Redesigning a Nanobody Against a DinB-like Domain-Containing Protein

The target is a DinB-like domain-containing protein, and the binder is a nanobody; residues are numbered sequentially along each chain.

Target: MTDTAPRTPADAVTAMVDHVLTLAATWPNWDGKLAHVDDRVYTPHKAIRRVADHLIDHLAELEARLAGEEPRPDHWHASTVTTEADLAPFTPQDFDEARSRLTRLARIWANRLDALSDDQLDDSPGEGWSFRELAHHLEGSTYYADAVGDLS

Starting binder: QVQLVESGGGVVQPGRSLRLSCAASGSTSGLIDMGWYRQAPGKQRELVASIIVSLGTTNYADSVKGRFTISRDNSKNTMYLQMNSLKPEDTAVYYCYAFAVDTDPSGRPREGNYWGQGTQVTVSS

Predicted starting complex, target first:
């Protein structure tokens, strides 16, 4: 094993969630100022919701494909916009709930990805991502947490 | 879509006051926040003040704290910037902005920024 071996797909998802939760631990300090990034607005609650939505909706895609079913289209458009609930203060209790949910989702993802062979991970569905590409897509969810940033 | 129209700019002497107004029309039920940016010649556009529409929470640049006050009249969808104790450094074009959720042509929700055309404020003797 080399010092520069790429992360496995499971490690990529786990590392993404660890990064998100490291930042989110500081978000009880949030003073309500909206983060304006790339013509979007982010808040602690929105960042958590966007990360969780990616994990949940793509898990549904993965499970349908492994069952031999056509994944149903998702409706990401509703997830992408800021809601009134996203504007609420982020409490230590909110962090505890986010940590529990994202940690459990990350474990599910890691277990499923680690159970797949390289052939299964790289199987192309035509118009969509292979599971390896999907894990890389999920790794990019750090973007939502980075938009809010470290508030220590 | 949201349309924004600024008014209230002008030329004033140092130490005087101006009140900027920004009237919002169109799809205003989805407004998230509104505010003012300014751009002086040769400088980058900078945030001056903002207000979260549903909460009334305000934010100010350090350079204007204590001198400028942002407020909003919900009944008229109009935002104001009261600018007191004006200094030559406040000379700039002031732009109203809003961030809002609306719908695209297919009926799906979207969010984005909207900008007014700007109003000139000049502070000089």
């Amino acid at each position: 094993m080399t010092d520069t071996a790429p992360r496995t797909p499971a490690d990529a998802v786990t590392a993404m969630v660890d990064h998100v939760l490291t930042l989110a631990a500081t978000w009880p300090n949030w003073d309500g100022k909206l983060a304006h990034v790339d013509d979007r607005v982010y808040t602690p609650h929105k960042a958590i919701r966007r990360v969780a939505d990616h994990l949940i909706d793509h898990l549904a895609e993965l499970e349908a494909r492994l069952a031999g079913e056509e994944p149903r289209p998702d409706h990401w458009h509703a997830s992408t916009v800021t809601t009134e609930a996203d504007l609420a203060p982020f409490t230590p209790q909110d962090f505890d709930e986010a940590r529990s949910r994202l940690t459990r989702l990350a474990r599910i993802w890691a277990n499923r990805l680690d159970a797949l062979s390289d052939d299964q991970l790289d199987d192309s569905p035509g118009e969509g991502w292979s599971f390896r590409e999907l894990a890389h897509h999920l790794e990019g969810s750090t973007y939502y947490a980075d938009a809010v940033g470290d508030l220590s | 879509q949201v349309q924004l129209v600024e008014s209230g700019g002008g030329v004033v002497q140092p130490g005087r006051s101006l009140r900027l107004s920004c009237a919002a029309s169109g799809s205003t039920s989805g407004l998230i926040d509104m505010g003012w940016y300014r751009q002086a010649p040769g400088k980058q556009r900078e945030l001056v003040a903002s207000i979260i529409v549903s909460l009334g929470t305000t934010n100010y640049a350090d350079s204007v704290k204590g001198r400028f006050t942002i407020s909003r009249d919900n009944s008229k969808n109009t935002m104001y910037l009261q600018m007191n104790s004006l200094k030559p450094e406040d000379t700039a074009v002031y732009y109203c902005y809003a961030f809002a959720v609306d719908t695209d042509p297919s009926g799906r929700p979207r969010e984005g920024n909207y900008w007014g055309q700007g109003t000139q404020v000049t502070v000089s003797s």

The structures and binding outcomes described here were all computed from modelled complexes of target and binder, not measured.

The first candidate carried G112F, an edit in CDR3 of the binder. With G112F in place, binding was predicted to rise. Gly112 had made only a marginal contact with the target's Asp39, and Phe112 made no lasting contact at all, so the new ring did not explain the gain directly. The changes lay nearby: binder Asn113 exchanged its hydrogen bond to Asp39 for one to that residue's backbone and packed against it, while Leu55 in CDR2 came to rest on Leu87 of a target helix. Binder Glu111 lost its packing on Arg40. G112F was carried forward.

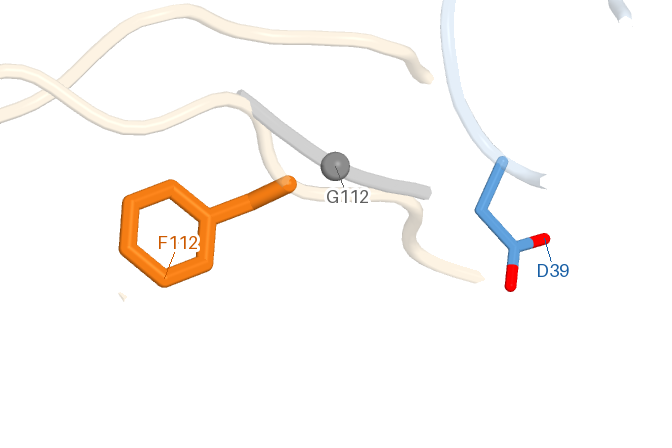
G112F near Asp39 of the target, with the old side chain in gray, the new one in orange and the target's residues in blue. Only one of the repeated predictions is pictured each time, with dashes for its possible hydrogen bonds; the discussion ignores those that don't recur across predictions.

The second candidate combined D33L + Y97T + F112G + N113Q, one edit in CDR1 and three in CDR3, with F112G restoring the original glycine. If you made these four edits together in this binder, predicted binding to the target went up. Asp33 had hydrogen-bonded to the target's His36 and packed on Leu34; Leu33 packed on Leu87 instead. Tyr97 had also engaged His36, and Thr97 lost that contact, but Gln113 now hydrogen-bonded to His36 and packed on it. The whole binder shifted in the model, bringing Ile32 onto Thr83 and Glu84. Because the edits came together, none can be credited alone. All four were kept.

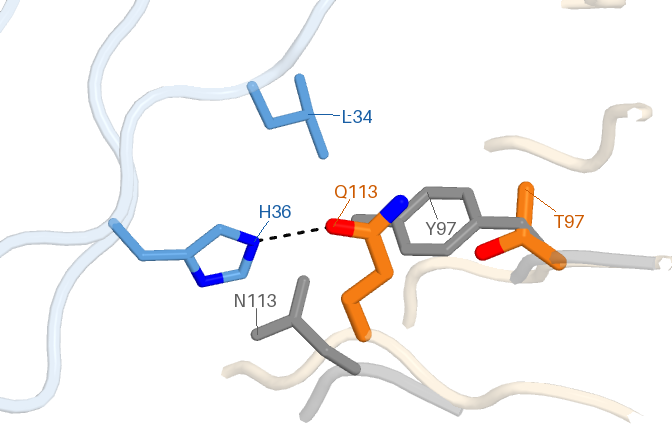
N113Q and Y97T near Leu34 and His36 of the target, with the old binder laid onto the new pose.

Next came E111G, in CDR3. The E111G variant was predicted to show far weaker binding than the best design so far. Glu111 had formed a salt bridge with Lys46 of the target, hydrogen bonds to Thr82 and to the backbones of Val41 and Thr82, and packing on Val81. Glycine has neither a charge nor a side chain to replace these, which probably accounts for the loss, although the model did not place the variant reliably enough for its own contacts to be read. The edit was dropped.

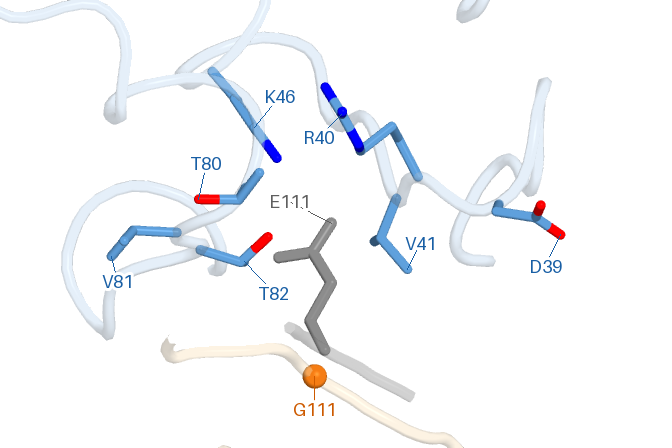
E111G in the region of the target's Val41, Lys46, Val81 and Thr82.

The next candidate, L33F, enlarged a side chain in CDR1. Compared with the best design so far, L33F was predicted to bind worse. Both Leu33 and Phe33 packed on the target's Leu87, and Ile52 even gained a contact with Ala88. The contact list therefore does not explain the drop; the bulkier aromatic ring may simply have fitted less well. Leu33 stayed.

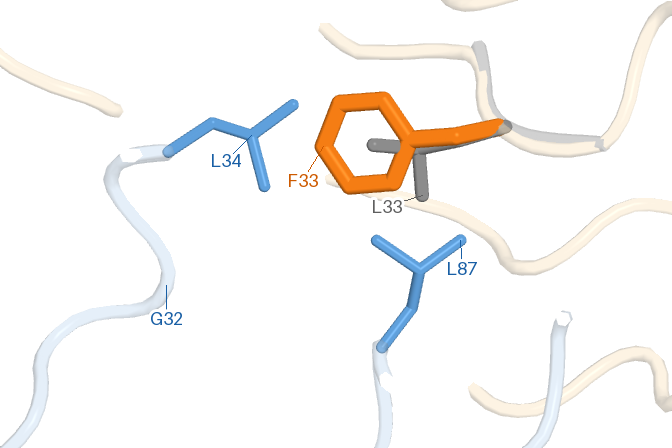
L33F near Gly32, Leu34 and Leu87 of the target.

F99Y followed, adding a hydroxyl group to an aromatic residue in CDR3. Engagement of the target by the F99Y variant persisted nearly unchanged in the prediction. Phe99 had packed on Leu34, Val41 and Thr82, and Tyr99 covered the same three residues. Small gains and losses appeared around it, including the loss of a hydrogen bond from the backbone of binder Arg45 to Lys33. The shared ring probably preserved the main packing. Phe99 was retained.

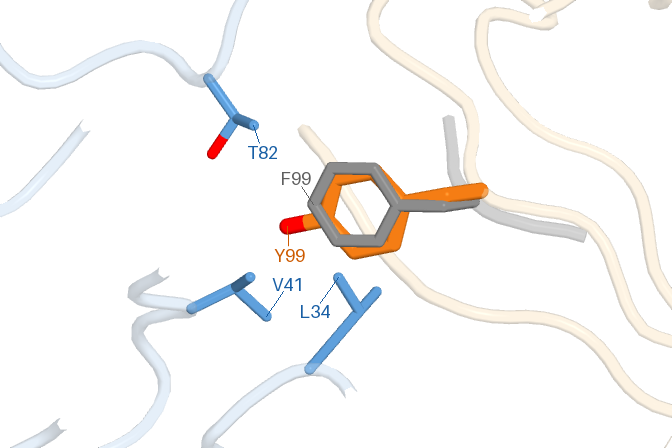
F99Y against Leu34, Val41 and Thr82 of the target.

I52E placed an acid in CDR2. With I52E in place, binding was predicted to fall sharply. Ile52 had packed on the target's Glu84 and Leu87. Glu52 still touched Glu84, but now set one negative charge beside another and lost the contact with Leu87. The pose moved as well, costing Ile32 its contacts with Thr83 and Glu84 and Ser54 its hydrogen bond to Glu84. Repulsion between like charges is a likely contributor. Ile52 remained.

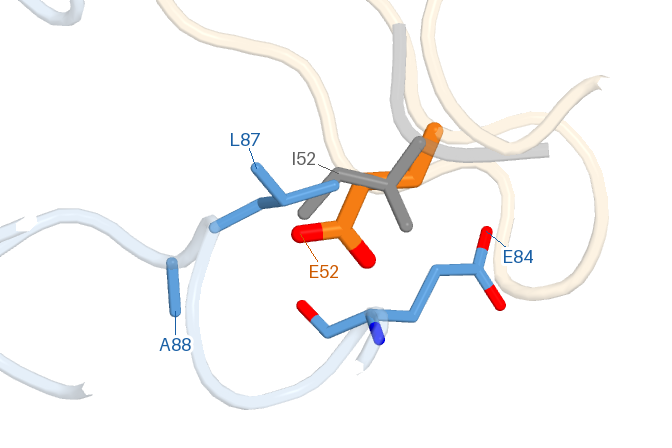
I52E near Glu84, Leu87 and Ala88 of the target.

P109S exchanged a CDR3 proline for a smaller, polar residue. If you made P109S in this binder, predicted binding to the target went down. Pro109 had packed on Val81 in a target loop, whereas Ser109 made only a faint contact there. Glu111 also lost its packing on Val81, and Ile32 its packing on Thr83. Serine probably offered too little nonpolar surface to the valine. Pro109 was kept.

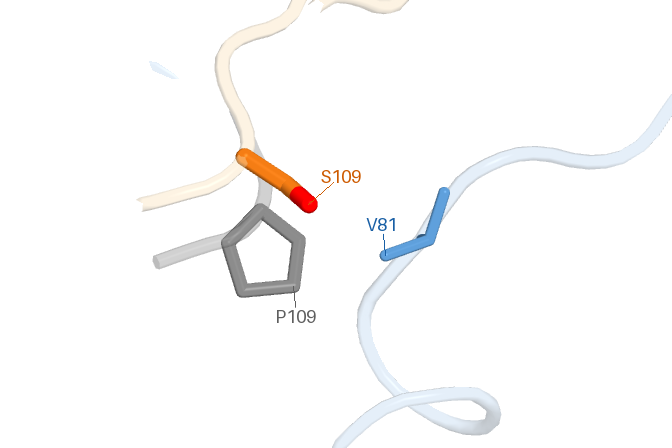
P109S beside Val81 of the target.

F99P returned to the CDR3 position already tested with tyrosine. The F99P variant was predicted to show far weaker binding than the best design so far. Phe99 had covered Leu34, Val41 and Thr82, but the model gave no dependable placement for the proline version, so its replacement contacts cannot be described. Proline is smaller and more rigid, and may not have supported the same packing. Phe99 stayed in place.

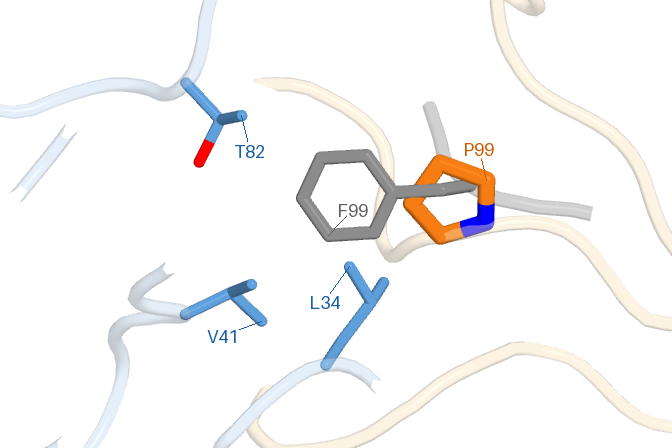
F99P near Leu34, Val41 and Thr82 of the target, with the variant laid onto the earlier design's pose.

R110S removed a positive charge from CDR3. Set against the best design so far, R110S was predicted to be about equivalent. Arg110 had only grazed the target's Val81, and Ser110 made similarly slight contacts with Arg40 and Val81. The arginine was probably contributing little to the interface, so little was lost with it. The edit was not carried forward.

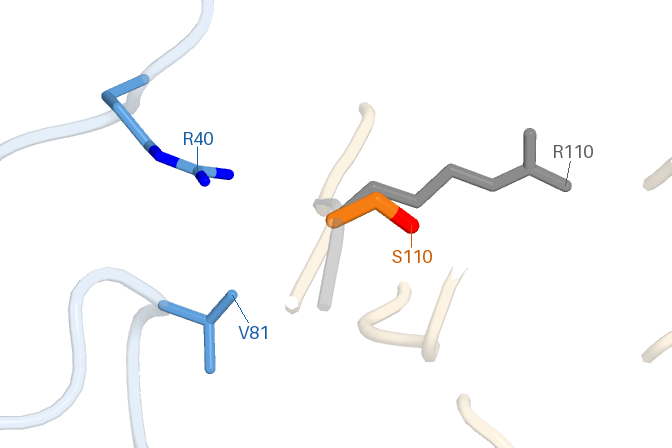
R110S near Arg40 and Val81 of the target.

V53H put a larger, more polar side chain into CDR2. Engagement of the target by the V53H variant was predicted to hold at about the same level. Val53 had made slight contact with Glu84, and so did His53. Glu111 lost its packing on Val81, yet the overall prediction hardly moved. Position 53 seems to lie at the margin of the interface, where a change of side chain matters less. Val53 was retained.

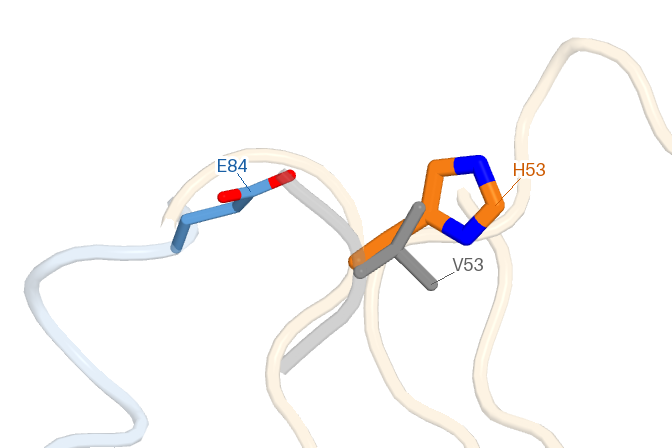
V53H near Glu84 of the target.

I32L exchanged one aliphatic residue for another in CDR1. With I32L in place, predicted binding stayed about level. Ile32 and Leu32 both packed on Thr83, Glu84 and Leu87 of the target. Ile52 gained packing on Ala88, while the backbone of Leu55 lost a hydrogen bond to Glu84. The two side chains are similar in size and equally nonpolar, which fits the even result. Ile32 stayed.

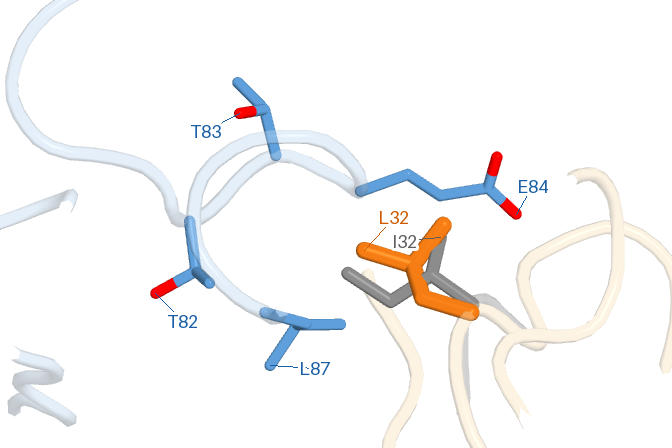
I32L near Thr82, Thr83, Glu84 and Leu87 of the target.

Q113Y introduced an aromatic ring in CDR3. If you made Q113Y in this binder, predicted binding to the target went down. Gln113 had both hydrogen-bonded to His36 and packed on it. Tyr113 kept the packing and added Leu34, but the hydrogen bond disappeared. Glu111 also lost its packing on Val81. The additional nonpolar contact apparently did not make up for these losses. Gln113 was kept.

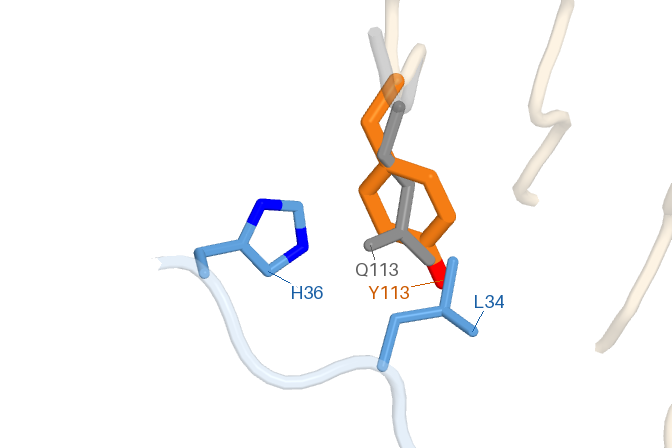
Q113Y near Leu34 and His36 of the target.

E111D preserved the negative charge in CDR3 but shortened the side chain. The E111D variant was predicted to show far weaker binding than the best design so far. Asp111 kept the hydrogen bonds to Thr82 and its backbone, but lost the salt bridge with Lys46, the hydrogen bond to the backbone of Val41 and the packing on Val81. The shorter acid probably could not reach all the partners that glutamate had. Glu111 remained.

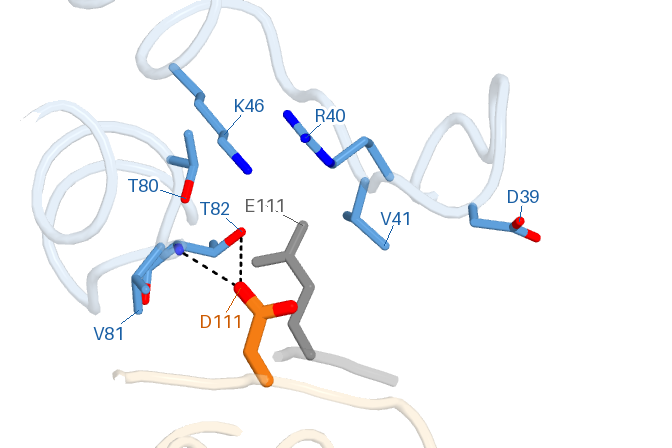
E111D near Val41, Lys46, Val81 and Thr82 of the target.

Q113I tested an aliphatic residue in place of the CDR3 glutamine. Compared with the best design so far, Q113I was predicted to be worse. Ile113 packed on His36 and Val41 but, being nonpolar, could not keep the side-chain hydrogen bond to His36. Phe99 gained packing on Leu87, while Ile32 lost Thr83 and Glu111 lost Val81. Losing the polar contact is a plausible part of the cause. Gln113 stayed.

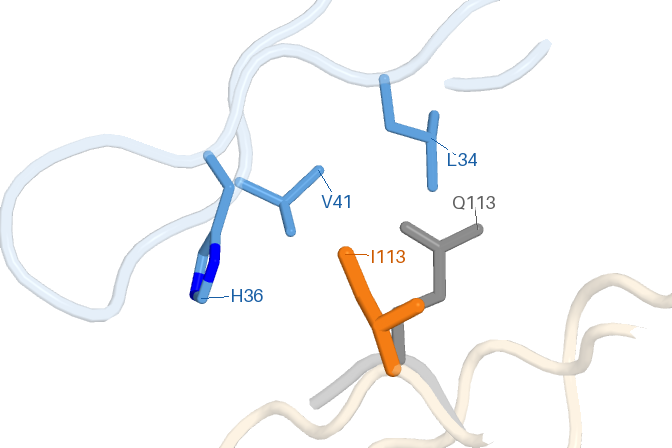
Q113I near Leu34, His36 and Val41 of the target.

F99L replaced the CDR3 phenylalanine with a smaller, aliphatic residue. Engagement of the target by the F99L variant intensified, according to the prediction. Leu99 packed on Leu34, Val41 and Thr82, just as Phe99 had. Around it, Leu33 gained packing on Leu34 and Glu111 on Val41, while the backbone hydrogen bond from Arg45 to Lys33 was lost. A flexible nonpolar side chain may have suited this patch better than a flat ring. F99L was carried forward.

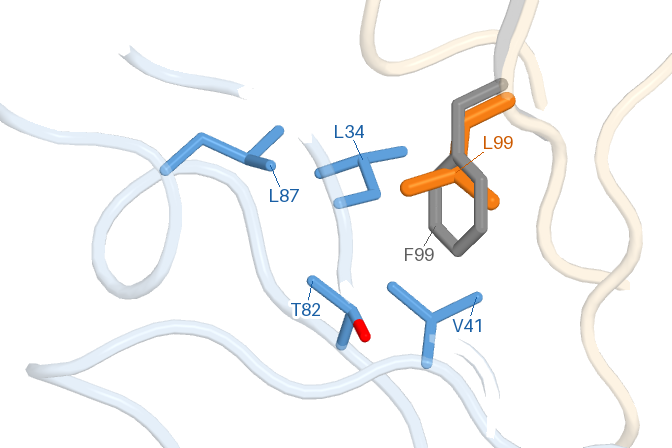
F99L near Leu34, Val41, Thr82 and Leu87 of the target.

The candidate with F99L was the best overall, and was predicted to bind far better than the starting binder. It differs from that binder by D33L, Y97T, F99L and N113Q.

Best design: QVQLVESGGGVVQPGRSLRLSCAASGSTSGLILMGWYRQAPGKQRELVASIIVSLGTTNYADSVKGRFTISRDNSKNTMYLQMNSLKPEDTAVYYCTALAVDTDPSGRPREGQYWGQGTQVTVSS

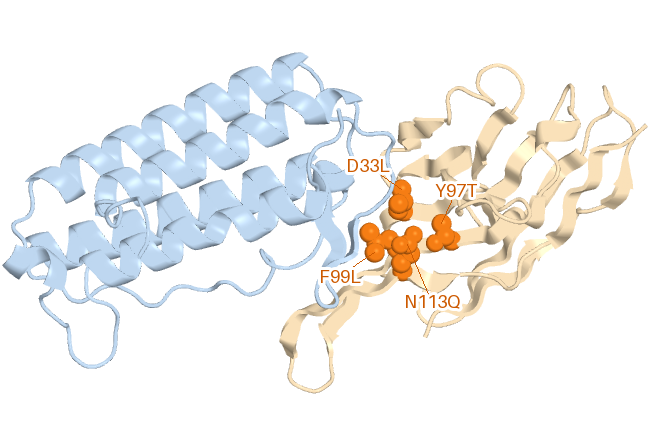
The whole complex of the best design, with the target in pale blue, the binder in pale orange and the side chains that differ from the start shown as orange spheres.

Taken together, the predictions favor a binder that matches a nonpolar surface with a few well-placed polar groups. Glu111 is the clearest anchor: it reaches Lys46, Val41, Val81 and Thr82, and in the models neither glycine nor the shorter aspartate could stand in for it. Position 99 calls for a nonpolar side chain against Leu34, Val41 and Thr82; leucine was favored over phenylalanine, tyrosine did about as well as phenylalanine, and proline is best avoided. Position 113 favors glutamine, which pairs a hydrogen bond to His36 with packing, over tyrosine or isoleucine.

Around Leu87, positions 32 and 52 suit aliphatic residues. Isoleucine and leucine were interchangeable at 32, while an acid at 52, beside Glu84, should be avoided. At 33, leucine was preferred to phenylalanine, but its advantage over the original aspartate was never tested alone, and the same doubt applies to Y97T and N113Q. Pro109 is worth keeping against Val81. Positions 53 and 110 tolerated the single change tried at each, so they offer more freedom than the anchors do.